The target was a lipid/polyisoprenoid-binding YceI-like domain-containing protein from Flavobacteriales: MATTKWTIDSTHSEIGFKVKHMMFTNVSGKFDSYEATITTEDDNFENASIEFSADINSINTNNADRDDHLKSGDFFDAENHPKLTFKATSFTKRGDDFELVGDLSLRGVTKSVKLDTEFSGLMKDPWGNTKAGLNISGKINRKDWGLNWNSALETGGVLVGEEVKLNIELQLIQA

The starting design was a 64-residue minibinder: MKTITYEEMVKIYSKEYGISEEEVLKTYRRQEGDDYALLIHKKEPSFLLFKLGEDGEVLKIYRW

Predicted complex (target, then binder):
């Protein structure tokens, strides 16, 4: 069987996350600059190889002051750790969906994470490209990577949640 | 020296952002806590973090 390479269609993809803000609402954010290499055997995504990198300086929560704080040593420390990386260690079918396991590296710490992946199918676009859809979700605790900044509220709880919800929508183009 | 008073934070924020001290006082309260220089918005889920240098000078204000 042939090795097939897939690239991200960045105009139809989003590397997103959410975290609780002051116990009341969510901060939603994304990384605007990233790259990935995905390879499969033919069009079969089982056991796909996935490597991903995002520029921390491209973080975008639609708030410039917050983005600057997130890039500082209180959080990502982008000056010393400019990239977030992920390398899959397994990508296996689980019922109608996939389990994605891989090594997530940020702020100088690498830890294995398990993510849920929904395969949306294959399609041809009007321009003849073969495309695939993946939706990846999961939760991490940011303190596991040393992103420890917080403060307690007088009313209970904390300024910024520790749990980060990941929501990654990918459209892939067959190279 | 490692701390900053509410009055100092109000003056600095007022000067930096062109907002009257009276409006800053009406909008933000000081939360009591020694770890960070914070002003908490009284009506919205928002805060100001005053990042301090080693000599107590305000290096940056982060608005969340």
């Amino acid at each position: 069987m042939a090795t097939t390479k897939w690239t991200i269609d960045s105009t139809h993809s989003e590397i997103g996350f959410k975290v609780k803000h002051m116990m009341f609402t969510n901060v939603s954010g994304k990384f605007d600059s990233y790259e990935a290499t995905i390879t499969t055997e033919d069009d079969n995504f089982e056991n796909a190889s996935i490597e991903f990198s995002a520029d921390i300086n491209s973080i975008n929560t639609n708030n410039a002051d917050r983005d600057d704080h997130l890039k500082s040593g209180d959080f990502f420390d982008a000056e010393n750790h400019p990239k977030l990386t992920f390398k899959a260690t397994s990508f296996t079918k689980r019922g109608d969906d996939f389990e994605l396991v891989g090594d997530l590296s940020l702020r100088g710490v690498t830890k294995s994470v398990k993510l849920d992946t929904e395969f949306s199918g294959l399609m041809k676009d009007p321009w003849g490209n073969t495309k695939a859809g993946l939706n990846i979700s999961g939760k991490i605790n940011r303190k596991d990577w040393g992103l420890n900044w917080n403060s307690a509220l007088e009313t209970g709880g904390v300024l910024v949640g520790e749990e980060v919800k990941l929501n990654i929508e990918l459209q892939l183009i067959q190279a | 020296m490692k701390t900053i008073t509410y009055e100092e934070m109000v003056k600095i924020y007022s000067k930096e952002y062109g907002i009257s001290e009276e409006e800053v006082l009406k909008t933000y309260r000081r939360q009591e806590g020694d770890d960070y220089a914070l002003l908490i918005h009284k009506k919205e889920p928002s805060f100001l973090l005053f990042k301090l240098g080693e000599d107590g000078e305000v290096l940056k204000i982060y608005r969340w």

The target site centred on aromatic and nonpolar residues, including His21, Met22, Phe24, His69, Trp149 and Leu159. The binder met them with three strands and a loop, while its basic side chains paired with target Asp65, Asp68 and Asp74. Another binder loop, from Arg29 to Tyr36, followed the target loop between Trp149 and Glu154. All structures and effects on binding described here were computed, not measured.

The first candidate carried L49V. Binder Leu49, in the second strand, rested against target His69 and Trp149. As I read the prediction, L49V was a gain for binding, and it became the reference, the best design so far and the basis for further substitutions. Valine kept the same partners, so its smaller size or its preference for strands may have improved the fit.

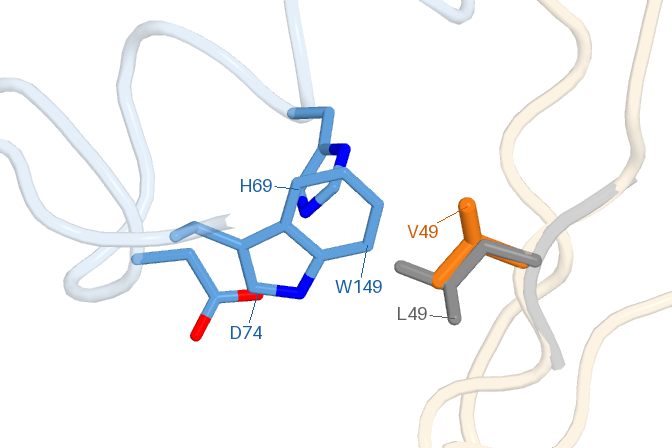
L49V beside target His69, Asp74 and Trp149, with the old side chain gray, the new one orange and target residues blue. Throughout, dashed lines are the polar contacts of just the one model drawn; the description keeps to bonds found in a majority of the models.

R63T+W64F altered the end of the third strand. Binder Arg63 formed a salt bridge with target Asp65 and a backbone hydrogen bond to target Asn63. Binder Trp64 hydrogen-bonded to target His69 and lay among target His21, Arg66, Leu70, Phe75 and Val160. Owing to this pair, the modelled complex weakened greatly, and the reference stood. The binder could no longer be placed reliably. Phenylalanine lacks tryptophan's reach and ring NH, and threonine lacks arginine's charge, so either could have been responsible.

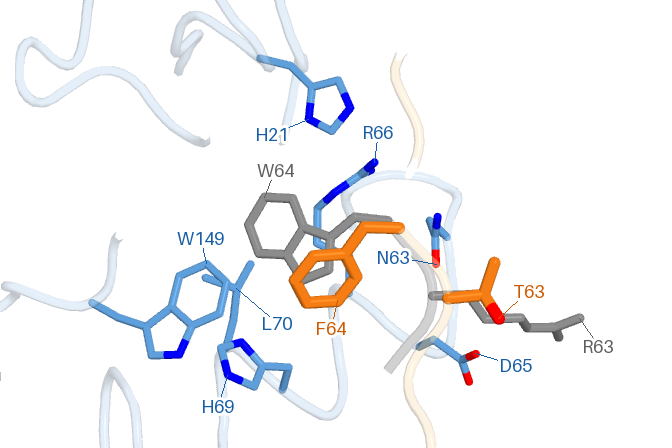
R63T+W64F with target His21, Asn63, Asp65, Arg66, His69 and Leu70.

In Y17K+Y36F, binder Tyr17 in the first helix had only grazed target Asp65, as the loop residue Tyr36 had target Asn150 and Ser151. The prediction: no real change in binding, so neither substitution was kept. Phe36 settled against target Trp149 and Ser151, apparently to little advantage.

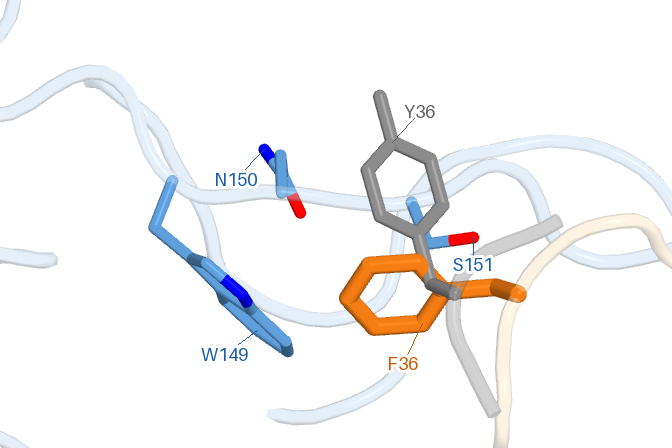
Y36F with target Trp149, Asn150 and Ser151.

L38A+P45A shortened binder Leu38, which touched target Trp149 and Leu159 from the first strand, and binder Pro45, which touched target Met22 and Phe24 from a loop. With both introduced, the computed verdict was impaired binding, and the pair was dropped. Ala38 made no lasting contact, and Ala45 retained only the backbone hydrogen bond to target His21. Lost nonpolar packing at either position was the likely cause.

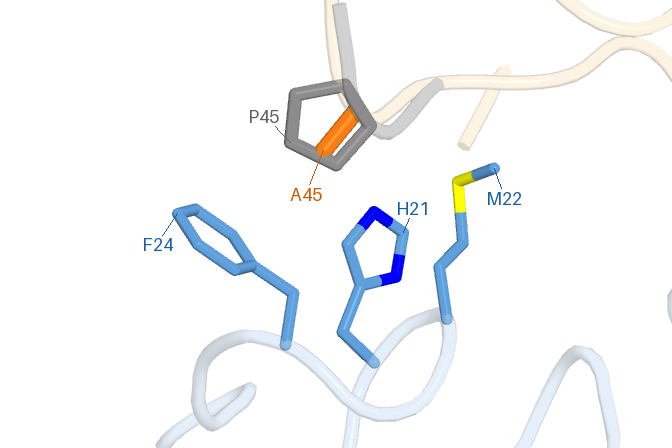
P45A with target His21, Met22 and Phe24.

I12V trimmed a residue of the binder's first helix that had no regular target partner. Taken alone, this variant was predicted to bind about as tightly as the reference, which stayed in place. Val12 likewise remained off the interface.

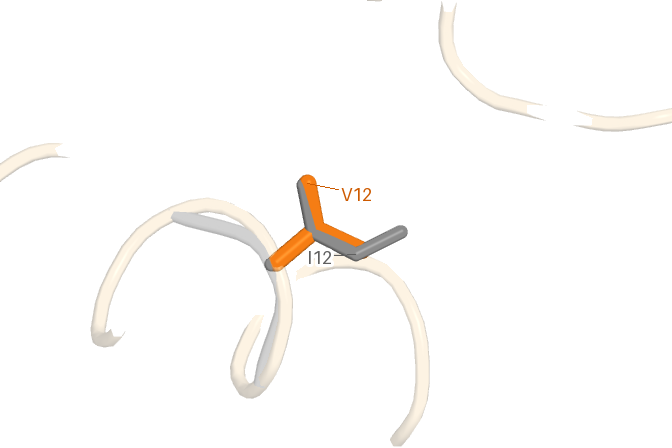
I12V, with no target residue near enough to show.

Y17F+V49I changed binder Tyr17, at the fringe of target Asp65, and binder Val49, against target His69 and Trp149. After these substitutions, the binder showed a loss in predicted affinity, and they were discarded. Phe17 had no stable partner, while Ile49 kept those of valine. Since leucine had also trailed valine, space at position 49 may have been limited, although Y17F could have contributed.

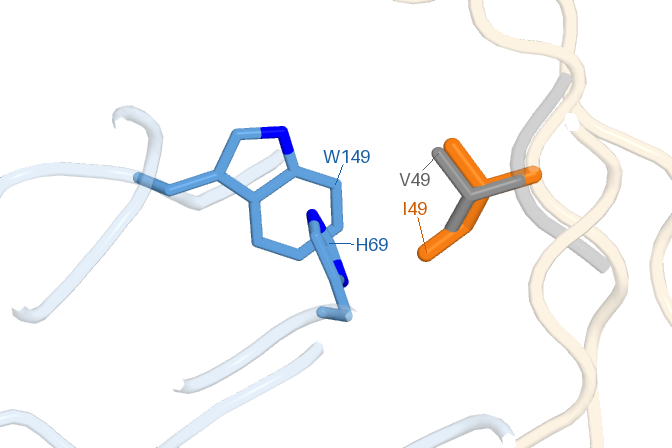
V49I with target His69 and Trp149.

Y6F+F47Y involved binder Tyr6, off the interface in the first helix, and binder Phe47, which reached from the second strand to target His21, Met22, Trp149 and Leu159. To my reading, the result was a predicted loss for binding, so the reference remained. Phe6 stayed off the interface, while Tyr47 gained a hydrogen bond to target His21 but lost Trp149, and binder Pro45 picked up target Thr25. A hydroxyl may have suited this largely nonpolar patch poorly, though F47Y was not tested alone.

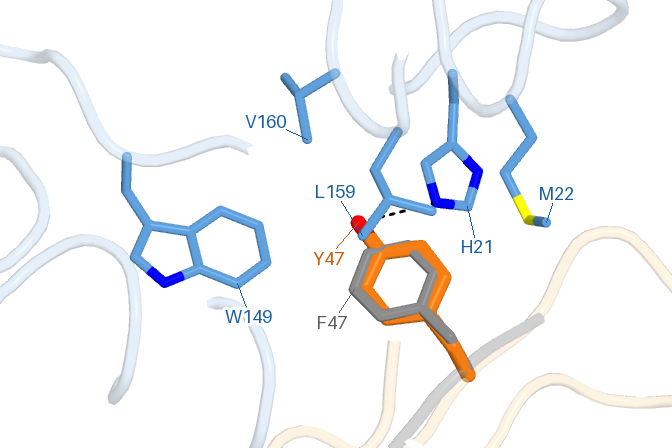
F47Y with target His21, Met22, Trp149, Leu159 and Val160.

Y17K next appeared by itself, replacing the binder tyrosine that brushed target Asp65. The modelled complex stayed about as strong as before, and the candidate was not adopted. Lys17 found no lasting partner, and binder Arg63 lost its salt bridge to target Asp65, suggesting that this bridge was dispensable.

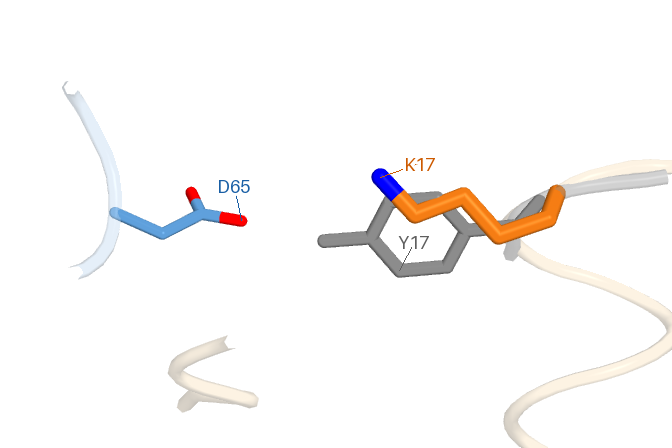
Y17K with target Asp65.

Q31D+P45G changed two binder loops. Gln31 hydrogen-bonded to the backbone of target Ala152 and Glu154 and lay against Leu153 and Glu154, while binder Pro45 covered target Met22 and Phe24. The computed result: a worse binder, not carried forward. Asp31 held only target Glu154, bringing like charges together, and Gly45 kept only its backbone bond to target His21. Repulsion and lost packing were both plausible causes.

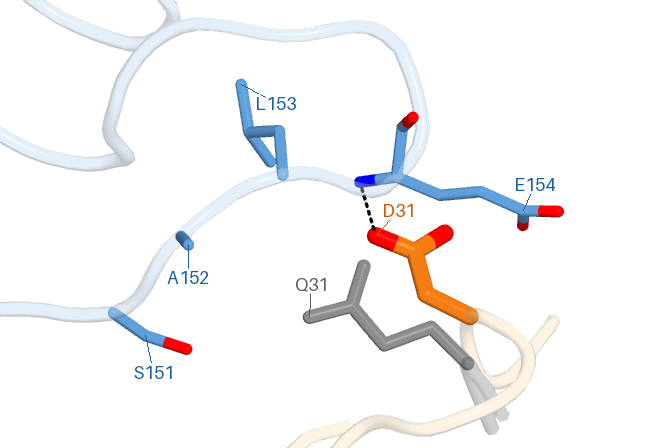
Q31D with target Ser151, Ala152, Leu153 and Glu154.

A37H enlarged a binder loop residue with no consistent target contact. With histidine introduced, the predicted verdict was essentially no change, and alanine was retained. His37 did not engage the target either. Neighbouring binder Tyr36 gained a hydrogen bond to the backbone of target Asn150, without evident benefit.

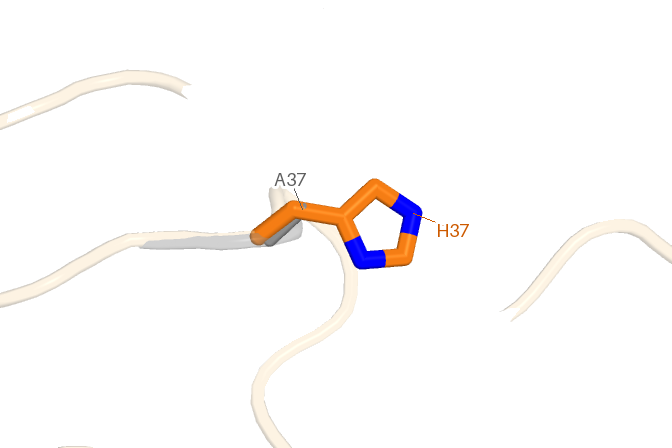
A37H, with no target residue within drawing range.

Q31Y+E32L replaced binder Gln31, which gripped target Ala152 through Glu154, and its loop neighbour Glu32, whose backbone hydrogen-bonded to target Glu154. This variant was expected to bind less tightly than the reference and was set aside. Tyr31 still lay along the target loop, now bonding to the backbone of Ala152 and Leu153, but Leu32 disengaged and binder Pro45 lost target Met22. The missing hydrogen bonds to target Glu154 may have outweighed the new packing.

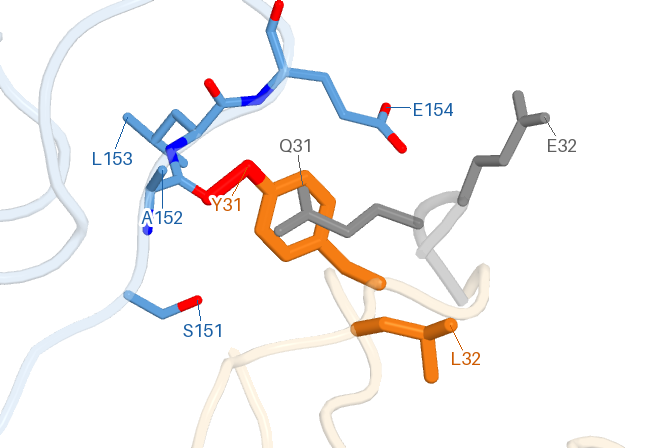
Q31Y+E32L with target Ser151, Ala152, Leu153 and Glu154.

E32D kept the charge but shortened binder Glu32, the backbone partner of target Glu154. After E32D, the binder showed a large loss in predicted affinity, and it was rejected. Asp32 lost contact, binder Arg29 lost its salt bridge to target Glu154, and binder Gln31 lost its bonds to the target backbone. Aspartate favors different backbone shapes from glutamate, so this seemingly conservative substitution may have rearranged the loop.

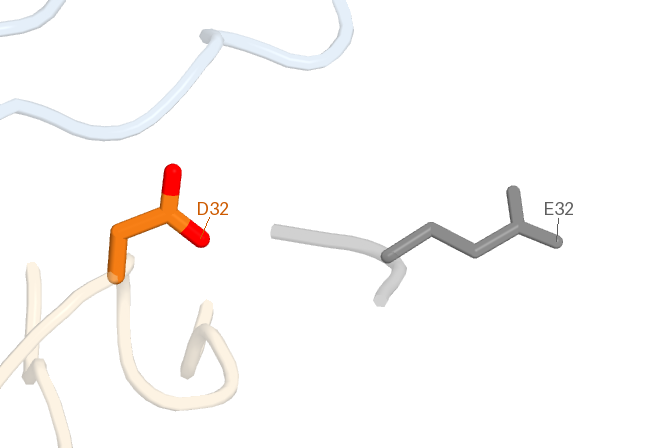
E32D, with the old binder overlaid on the new pose and no target residue close enough to draw.

Q31E put an acid in place of the binder amide that bonded to the backbone of target Ala152 and Glu154. As I saw it, this was a predicted loss for binding, and glutamine stayed. Like Asp31, Glu31 gave up target Ala152 and Leu153 and sat near the negative Glu154. A carboxylate cannot donate hydrogen bonds as an amide does, which probably compounded the repulsion.

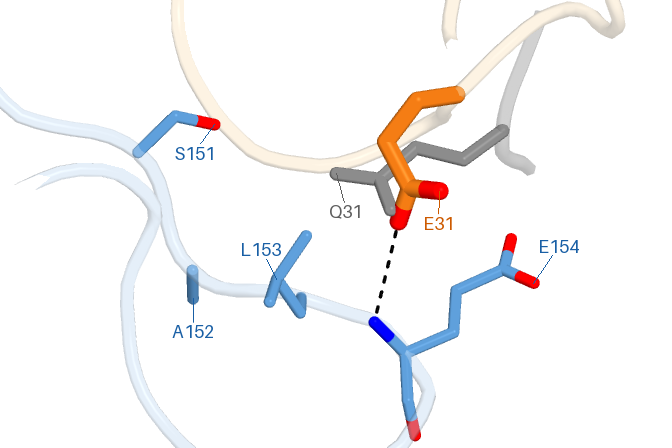
Q31E with target Ser151, Ala152, Leu153 and Glu154.

Y17K+Y36Q exchanged the binder tyrosines that skimmed target Asp65 (position 17) and target Asn150 and Ser151 (position 36). Owing to this pair, the modelled complex strengthened, and both joined L49V in a new reference. Gln36 hydrogen-bonded to the backbone of target Asn150 and leaned on Ser151. Lys17 had no firm contact, binder Pro45 lost target Met22, and binder Arg63 lost its salt bridge. Because Y17K alone had been neutral, the gain probably came from glutamine, whose flexible amide suits an exposed backbone.

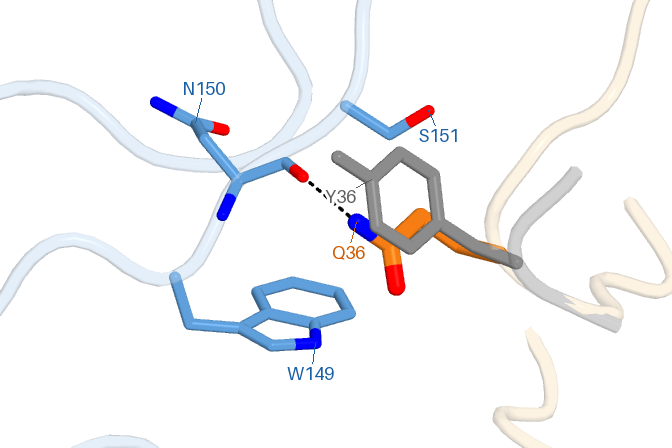
Y36Q with target Trp149, Asn150 and Ser151.

Q36F+F50L replaced that glutamine, beside target Asn150 and Ser151, and binder Phe50, a second-strand residue off the interface. The prediction: a worse binder than the new reference, which was kept. Phe36 touched target Trp149 and Ser151 but lacked the hydrogen bond, while binder Leu38 lost target Trp149 and binder Lys60 its salt bridge to target Asp68. This fitted a preference for the amide, though F50L may also have disturbed the binder's fold.

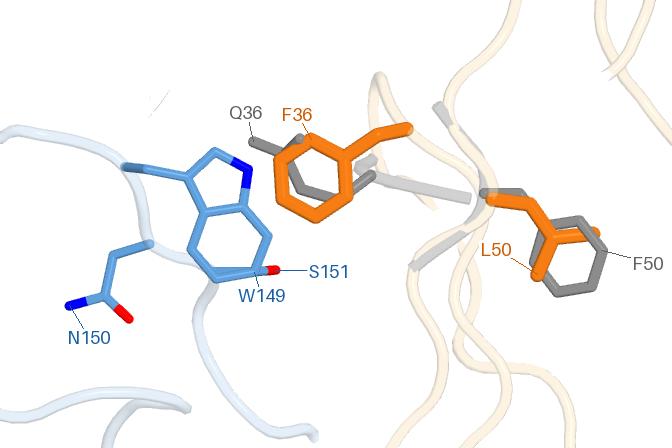
Q36F+F50L with target Trp149, Asn150 and Ser151.

Y62H changed binder Tyr62, which lay against target Asp68 and His69 from the third strand. With it introduced, the computed verdict was impairment, so tyrosine remained. His62 kept those partners and added a hydrogen bond to the backbone of target Asp65, so the contacts did not explain the loss.

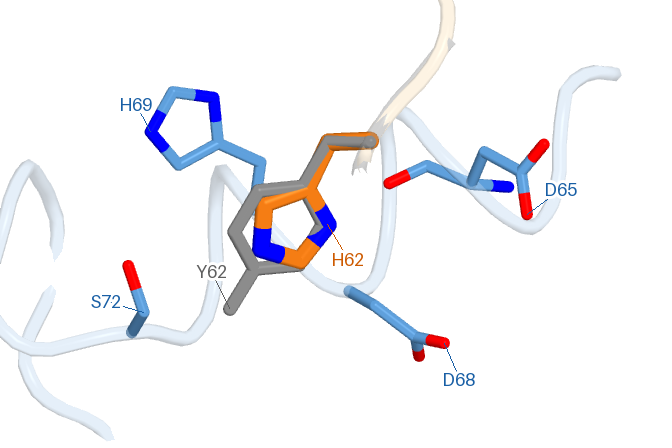
Y62H with target Asp65, Asp68, His69 and Ser72.

E32P+L48V altered binder Glu32, backbone-bonded to target Glu154, and binder Leu48, a second-strand residue without a target partner. The variant was predicted to bind less tightly than the reference and was dropped. Pro32 touched target Glu154 without the hydrogen bond, and Val48 stayed off the interface. Binder Arg63 gained a backbone bond to target Asp65, while binder Lys60 lost its bridge to target Asp68. Proline's lack of a backbone NH offered a likely reason, though L48V could not be excluded.

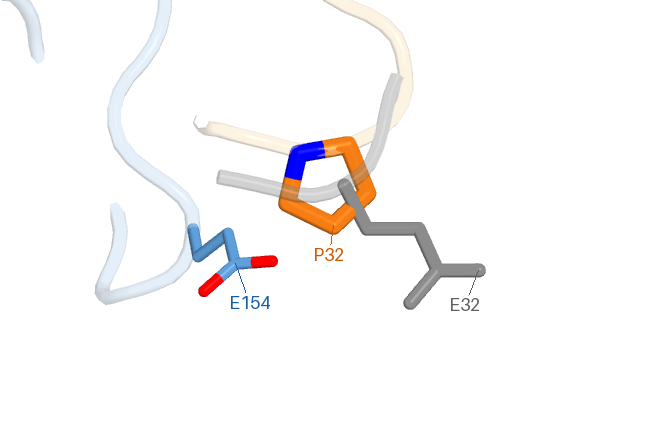
E32P with target Glu154.

V24I enlarged a residue in the binder's second helix that had no sustained target contact. After V24I, predicted affinity was roughly at parity with the reference, and the substitution was not kept. Ile24 did not engage the target either.

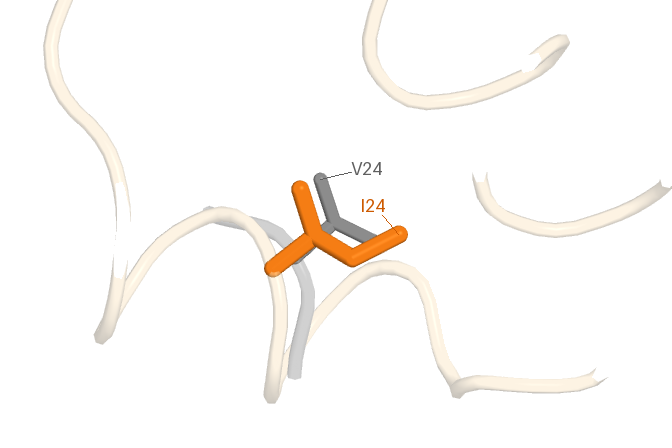
V24I, with no target residue close enough to appear.

The best design overall, predicted to bind better than the start and with a confidently modelled interface, carried Y17K+Y36Q+L49V: MKTITYEEMVKIYSKEKGISEEEVLKTYRRQEGDDQALLIHKKEPSFLVFKLGEDGEVLKIYRW

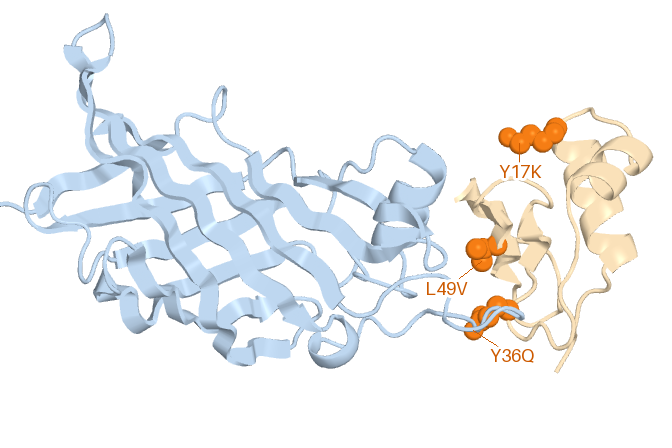
The final complex, with the target pale blue, the binder pale orange and side chains that differ from the start as orange spheres.

Against this target, the predictions favored a closely fitted nonpolar binder face: Leu38, Phe47 and a compact Val49 around target Trp149, Pro45 on target Phe24, and the large aromatics Tyr62 and Trp64 beside target His69. Several of these preferences rested on paired substitutions. Binder Lys51 and Lys60 complemented target Asp74 and Asp68, though neither was varied.

Along the target loop from Asn150 to Glu154, the predictions favored neutral amides at binder positions 31 and 36 to bond with the backbone, and glutamate at 32, which seemed to keep binder Arg29 and Gln31 in place. They disfavored an acid at 31, every candidate that replaced Glu32 or altered Phe47, histidine at 62, and the joint shrinking of 38 and 45 or of 63 and 64. Single substitutions away from the interface offered no predicted gain.